# Edits to a nanobody against the NUDIX hydrolase MutT

The target is the 8-oxo-dGTP pyrophosphatase MutT from Gammaproteobacteria.

Target sequence: MSSTEVFKTLNQVQETLSPFRPRKRWFRRWVKRSAVAMLVRDGKAGPEVLMIKRAEREGDRWSGHMAFPGGRMETDDQHSKATAERETREEIGVDPAKVGHCIGRLSDIMTQPHSGLRPMVITPYVYALKRFPEPRPNYEVDEVIWVPLNFLADEGNREKMIWEKGRLKIELSCYWYQERRIWGLSLAMLDELVSLFQ

Starting nanobody sequence: QVQLVETGGGLVQAGGSLRLSCAASGNNFGILTLGWYRQAPGKQRELVAAILPGGPANYADSVQGRFTISRDNAKNAVYLQMNSLTPEDTAVYFCNAEVDFEGWPLPAPEYWGQGTQVTVSS

Here is the predicted structure of the unmutated complex.
Amino acid sequence: MSSTEVFKTLNQVQETLSPFRPRKRWFRRWVKRSAVAMLVRDGKAGPEVLMIKRAEREGDRWSGHMAFPGGRMETDDQHSKATAERETREEIGVDPAKVGHCIGRLSDIMTQPHSGLRPMVITPYVYALKRFPEPRPNYEVDEVIWVPLNFLADEGNREKMIWEKGRLKIELSCYWYQERRIWGLSLAMLDELVSLFQ
Amino acid sequence: QVQLVETGGGLVQAGGSLRLSCAASGNNFGILTLGWYRQAPGKQRELVAAILPGGPANYADSVQGRFTISRDNAKNAVYLQMNSLTPEDTAVYFCNAEVDFEGWPLPAPEYWGQGTQVTVSS
């Protein structure tokens, strides 16, 4: 059954998240922690989520990828939600706690980072925005773009790609929005968010 | 996906030995980090030992020198040899597998067995 109805609103996203019980990862070994901010607003075709295109950087595996504002937890962060807010301020000049409010979080995501590093846990926090000031991307961000959640809920827009590393080839799902590919960890977070509308 | 089944738990006297086995079903055993965790009543689950795809092993300080983790990739199995057991080793022991591949493009899959009880009597 398609969940692509055009009439969903930001209030519906908030109502959907309220009863959601996100999966939290056990602390089974010493892991690094990070957080991202999924900023959601009402748009002309229903709610939209903010994504960034990361700047091209030598040696950065995530160079040029579509992602959410966020980063690693620092010792001065009181909690991972503070990390998401601080990184959003630093990366695009927007304070999600001032222009909106946190309406919930999604499940922790365990990731296998580059080359010999300990696993990293990413916690996505979702913010409902009342207004969105003009972003000021920093050197890590090439662009800021709003992606309609209804576009991501439409299975007809879902495509396939081949990911390769060494001899390993894996077929993955992706979306192409205005010539920008959304896949990987970012898509996993979006899929969980979208699945809650059903 | 990977299913994990533990065997070899039971009752043993202090100073004795047990060998735990964990059989894994499914694909891609060779890219898994395999491990054993334990949870005593009222306590948090803790790492006991882990073995990487290439074979290096790591141990909790409390079991170093007494326990040995090993893997058999041909049989899709991981083992925990536990020697010099004490009552403090009493716990449910869980087999764990995690995809350990540099740059894995998705959330890293993690798998758990249902656990096997080890009881060490004084």

All structures here are computed models, and every reported effect on binding comes from a computed interface score, not an experiment.

## 1. E102Q/W104Y

Both edits fall in CDR3 of the binder (residues are numbered sequentially along each chain). The starting design has no reliably modelled placement on the target, so the contacts of E102 and W104 are unknown. In the presence of E102Q/W104Y, predicted binding to the target appears unaffected. The parent sequence stays as it was. The mutant has no trustworthy placement either, so the contacts offer no explanation.

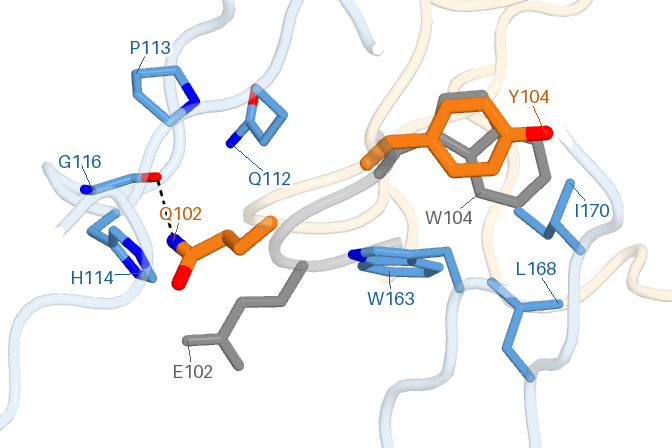
Close-up of E102Q/W104Y near target residues Q112, H114, W163 and L168, with the old side chains gray, the new ones orange and the target's residues blue. Each close-up shows one of several predicted models, with close polar atoms joined by dashes; the discussion ignores those that don't recur across predictions.

## 2. L52T/G103D

L52 is in CDR2 and G103 in CDR3; neither has a dependable modelled contact beforehand. If L52T/G103D is introduced into the binder, binding to the target is predicted to improve. Both edits are carried forward. T52 makes no lasting contact with the target, whereas D103 forms salt bridges with target R61 and K165, and its backbone hydrogen-bonds to R61. An acid facing two basic residues probably helps, though the pair was not separated.

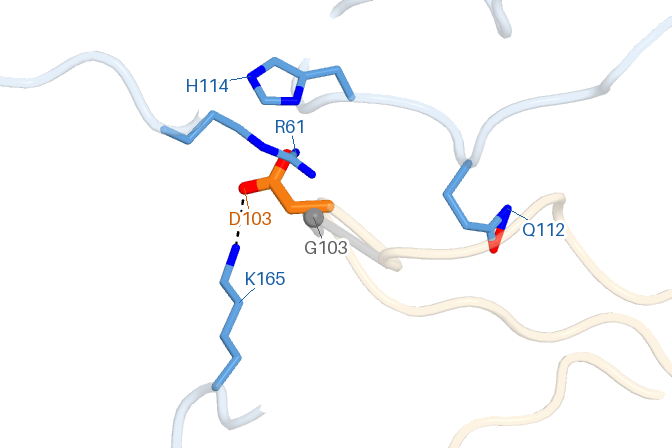
Close-up of G103D near target residues R61, Q112, H114 and K165.

## 3. A108S

In the parent sequence, A108 in CDR3 lies against target M110 and shares a backbone-to-backbone hydrogen bond with it. After A108S, the predicted affinity for the target is about the same, and the parent sequence is kept. S108 preserves both contacts, and its side chain adds a hydrogen bond to the M110 backbone. Framework residue Q44 meanwhile loses its contact with target W26, which may offset the gain.

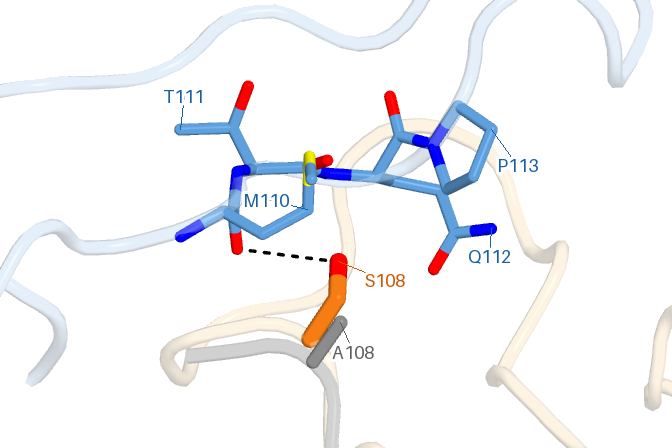
Close-up of A108S near target residues M110, T111, Q112 and P113.

## 4. V99G/F101V

Both residues are in CDR3. The backbone of V99 hydrogen-bonds to target Q112, while the F101 ring covers W163, K165 and L168. Given V99G/F101V, the variant is expected to fall short of the running best in binding the target. Neither edit is kept. The mutant has no reliable placement, so its contacts cannot be read. Both edits remove nonpolar bulk, a plausible cause, but their shares cannot be told apart.

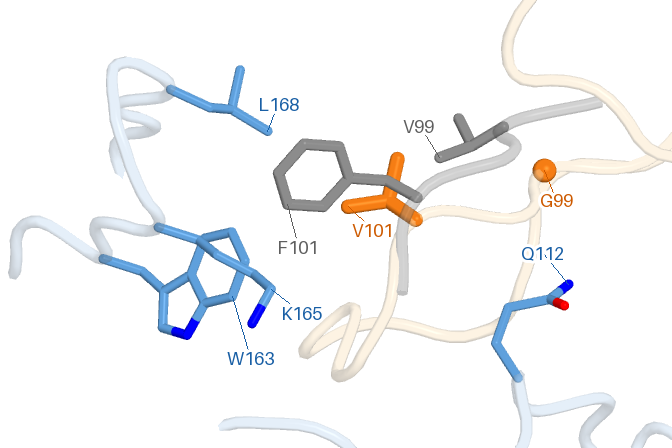
Close-up of V99G/F101V near target residues Q112, W163, K165 and L168.

## 5. F101I/E110R

F101 again starts against target W163, K165 and L168; E110, at the end of CDR3, forms a salt bridge with target R25. In the presence of F101I/E110R, predicted binding appears unaffected, and the parent sequence stands. I101 still reaches W163 and L168, and its backbone gains a hydrogen bond to Q112. R110 gives up the salt bridge and only grazes M110 and P113. Isoleucine's remaining bulk may help balance the lost charge pairing.

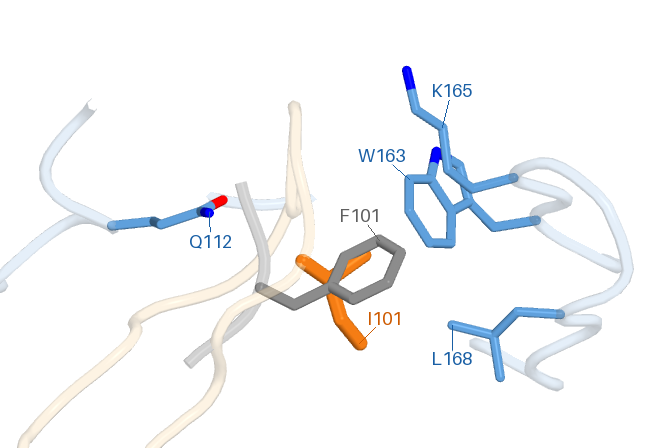
Close-up of F101I near target residues Q112, W163, K165 and L168.

## 6. L32A

L32, in CDR1, has no lasting contact with the target in the parent sequence. If L32A is introduced into the binder, binding to the target is predicted to improve, and the edit is carried forward. A32 does not touch the target either. Instead, the whole binder shifts: Y37 gains a hydrogen bond to target R23, L47 reaches W26 and T52 reaches W30, while Q44 leaves W26 and W104 leaves L168. The benefit is probably indirect, and the contacts do not show how the smaller side chain causes it.

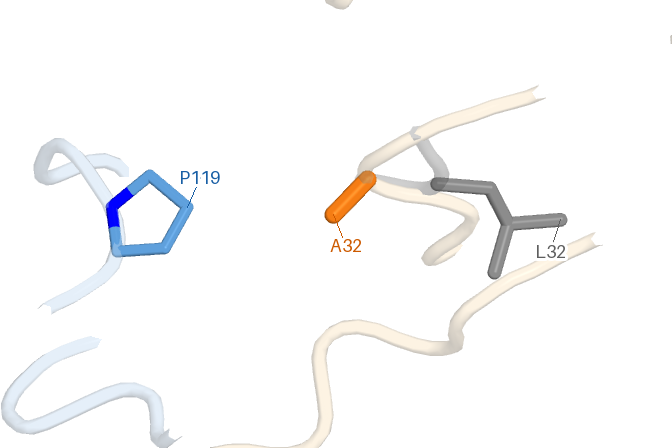
Close-up of L32A near target residue P119, with the old binder laid onto the new pose.

## 7. W104F/P107L

In the new parent sequence, W104 covers target W163 and I170, and its backbone hydrogen-bonds to R61. P107, also in CDR3, sits against I109, L185 and A188. After W104F/P107L, the predicted affinity for the target is far lower, so neither edit is kept. No reliable placement remains. Phenylalanine is smaller than tryptophan, and leucine replaces a proline with three nonpolar neighbours; either change could be responsible.

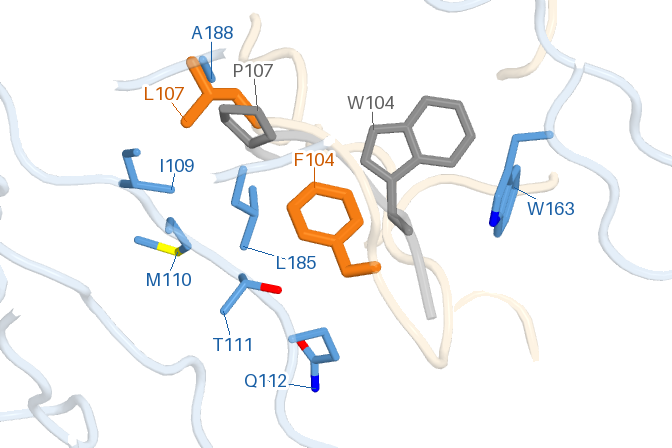
Close-up of W104F/P107L near target residues I109, W163, L185 and A188.

## 8. W104D

This mutant changes W104 alone, with the same starting contacts: target W163, I170 and the backbone hydrogen bond to R61. Given W104D, the variant is expected to fall far short of the running best in binding the target. The parent sequence keeps its tryptophan. The model again finds no dependable placement. Aspartate is small and charged, so it probably cannot replace a broad aromatic surface against W163 and I170.

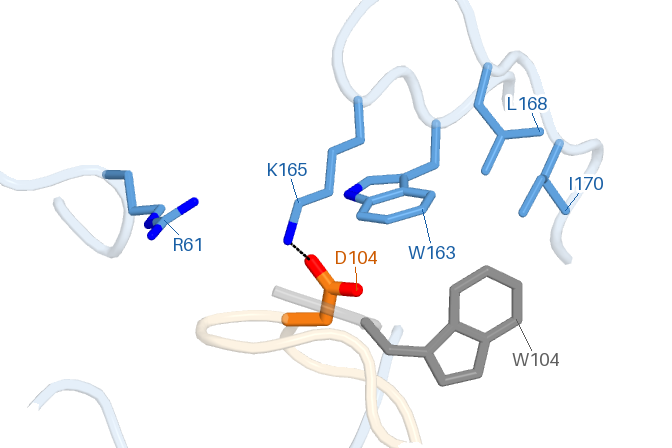
Close-up of W104D near target residues R61, W163, K165, L168 and I170.

## 9. E98D/L106I

Both edits are in CDR3. E98 pairs with target R25 and lies against M110; L106 rests on L172 and G184. In the presence of E98D/L106I, predicted binding appears diminished, and the parent sequence is retained. The binder shifts. D98 now pairs with R28 and touches P119, while I106 keeps L172 but not G184. Y37 loses its hydrogen bond to R23, and L47 and N58 leave W26. Aspartate's shorter side chain may have prompted the change of partner, but L106I could also contribute.

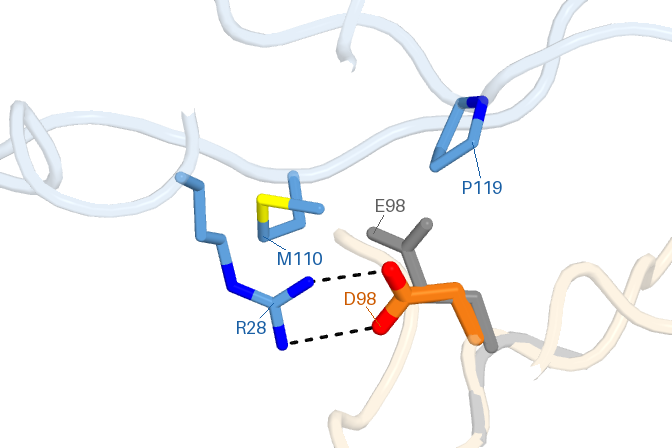
Close-up of E98D near target residues R28, M110 and P119, with the old binder laid onto the new pose.

## 10. A50S/A108W

A50, in CDR2, touches target F27. A108 lies against M110 and shares a backbone-to-backbone hydrogen bond with it. If A50S/A108W is introduced into the binder, binding to the target is predicted to weaken greatly. Neither edit is kept, and no trustworthy placement survives. Tryptophan is much larger than alanine and probably does not fit close to M110, although A50S was not tested separately.

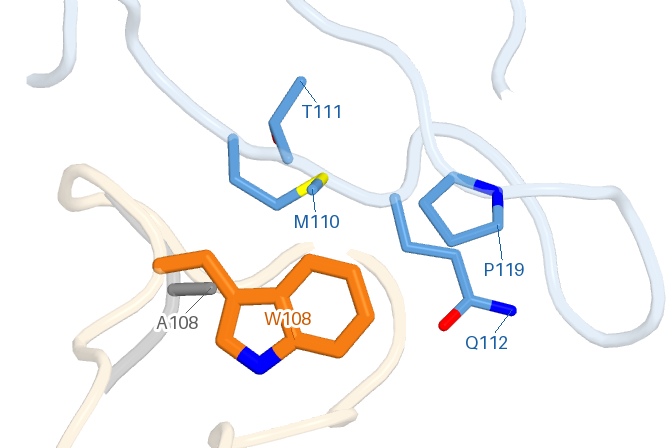
Close-up of A108W near target residues M110, T111, Q112 and P119.

## 11. N58L/P105V

N58, in CDR2, rests on target W26 and F27, and its side chain hydrogen-bonds to the W26 backbone. P105, in CDR3, touches W163, L172 and W183 and shares a backbone-to-backbone hydrogen bond with L185. After N58L/P105V, the predicted affinity for the target is far lower, and the parent sequence stays. L58 covers W26 and W30 but cannot make the side-chain hydrogen bond. V105 moves onto W62 and H65, keeps W163 and W183, and loses L172 and L185. These losses probably outweigh the new contacts, with neither edit isolated.

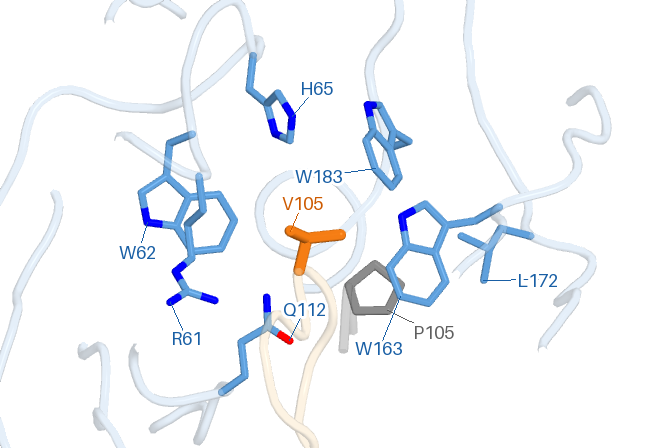
Close-up of P105V near target residues W62, H65, W163, L172 and W183.

## 12. P56Y

P56, in CDR2, lies against target W30. Given P56Y, the variant is expected to fall short of the running best in binding the target, so proline remains. Y56 touches the same tryptophan. The listed contacts therefore do not explain the drop; they show only that a larger aromatic ring brings no evident gain here.

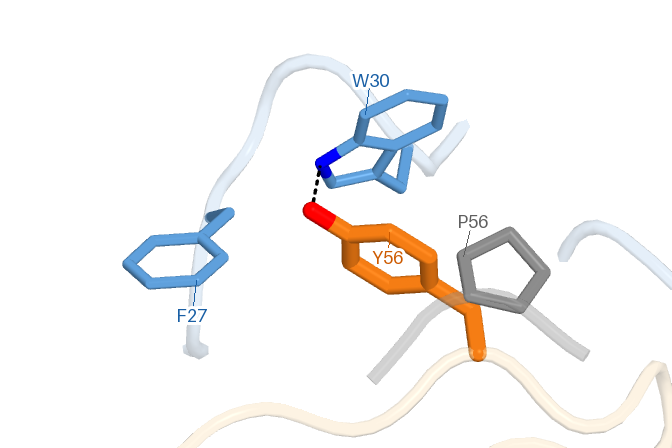
Close-up of P56Y near target residues F27 and W30.

## 13. P53L/P105I

P53, in CDR2, rests on target W30. P105 has the contacts described above: W163, L172, W183 and the backbone of L185. In the presence of P53L/P105I, predicted binding appears strongly diminished, and neither edit is adopted. L53 has no lasting contact. I105 keeps W183 and the L185 hydrogen bond, gains H65, and loses W163 and L172. W104 also leaves W163 and I170. The lost nonpolar contact probably matters, but the two edits cannot be separated.

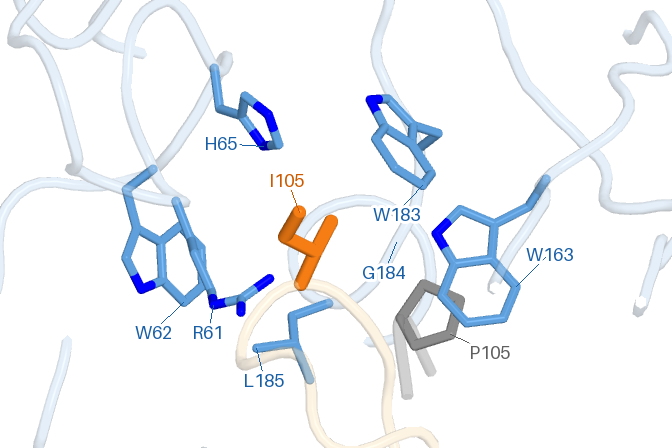
Close-up of P105I near target residues W62, H65, W163, W183 and L185.

## 14. D100L/A108S

D100, in CDR3, touches target Q112; A108 has its usual contacts with M110. If D100L/A108S is introduced into the binder, binding to the target is predicted to improve, and both edits are carried forward. L100 reaches W30, M110, Q112 and P119, while S108 adds a side-chain hydrogen bond to the M110 backbone. D103 loses its salt bridge with K165 but gains a backbone-to-backbone hydrogen bond with Q112. Leucine's nonpolar surface probably suits this patch. A108S alone made little difference in an earlier parent, which hints at D100L without proving it.

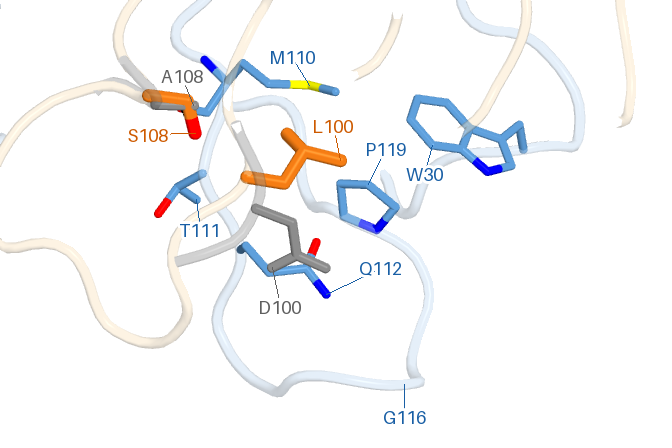
Close-up of D100L/A108S near target residues W30, M110, Q112 and P119.

## 15. W104S/E110R

In the updated parent sequence, W104 covers target L168 and I170, and E110 forms a salt bridge with R23. After W104S/E110R, the predicted affinity for the target is far lower, and the parent sequence is unchanged. Neither new residue has a dependable contact. Serine lacks the aromatic surface, and arginine would place positive charge near positive charge; both probably hurt, in unknown proportion.

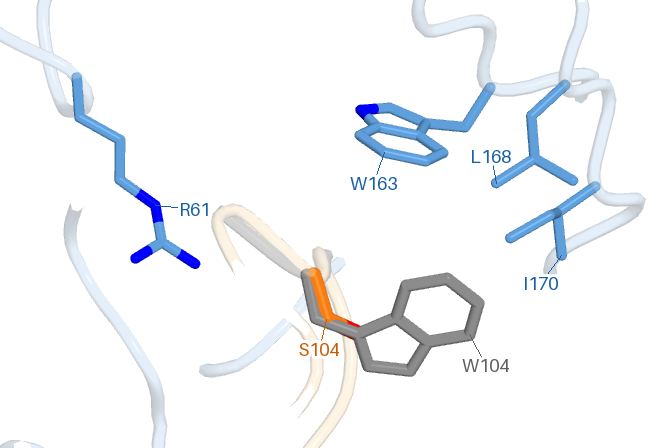
Close-up of W104S near target residues R61, W163, L168 and I170.

## 16. E102P

E102, in CDR3, lies against target H114 and S115, and its backbone hydrogen-bonds to K165. Given E102P, the variant is expected to fall short of the running best in binding the target, and glutamate is kept. P102 retains S115 and the backbone hydrogen bond but loses H114. D103 regains its salt bridge with K165 and P56 touches W30, yet T52 and P53 leave W30 and N58 leaves W26. The looser CDR2 contact is a likely reason.

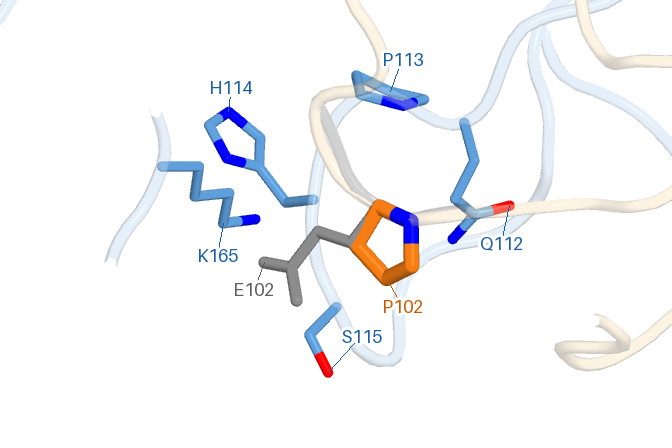
Close-up of E102P near target residues H114, S115 and K165.

## Best design

The best design carries L32A, L52T, D100L, G103D and A108S. It is predicted to bind far better than the starting nanobody, with moderate confidence in its modelled interface.

Final nanobody sequence: QVQLVETGGGLVQAGGSLRLSCAASGNNFGIATLGWYRQAPGKQRELVAAITPGGPANYADSVQGRFTISRDNAKNAVYLQMNSLTPEDTAVYFCNAEVLFEDWPLPSPEYWGQGTQVTVSS

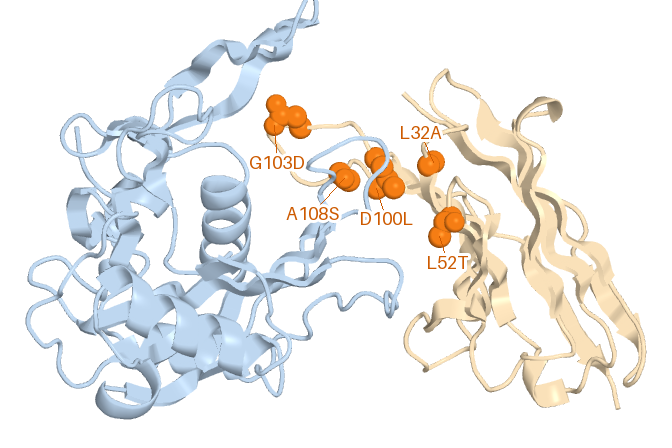
The whole final complex, with the target pale blue, the binder pale orange and the side chains that differ from the start as orange spheres.

## What this target wants from a binder

The predictions favor a CDR3 that covers the target's nonpolar strands while placing acids beside its basic residues. W104 is the clearest anchor: aspartate alone is predicted to be very damaging, and phenylalanine and serine fail in pairs. Tyrosine was tried only in the unplaced starting design and says little. P105 appears to need its compact proline near W163 and L172, since valine and isoleucine both do badly, though always with a second edit.

Position 100 favors a nonpolar side chain such as leucine, and position 108 a small one: serine is tolerated, while tryptophan fails alongside A50S. D103 suits R61. Acids at 98 and 110 can pair with R23 or R25, but the evidence is mixed, because E110R is tolerated with F101I and not with W104S. At 102, glutamate is favored over proline.

In CDR2, P53, P56 and N58 meet W26 and W30, and no replacement tried there helps. The predictions advise against shrinking or charging W104, crowding position 108, or replacing P56 with tyrosine. L32A is a reminder that a residue without target contacts can still influence how the binder sits.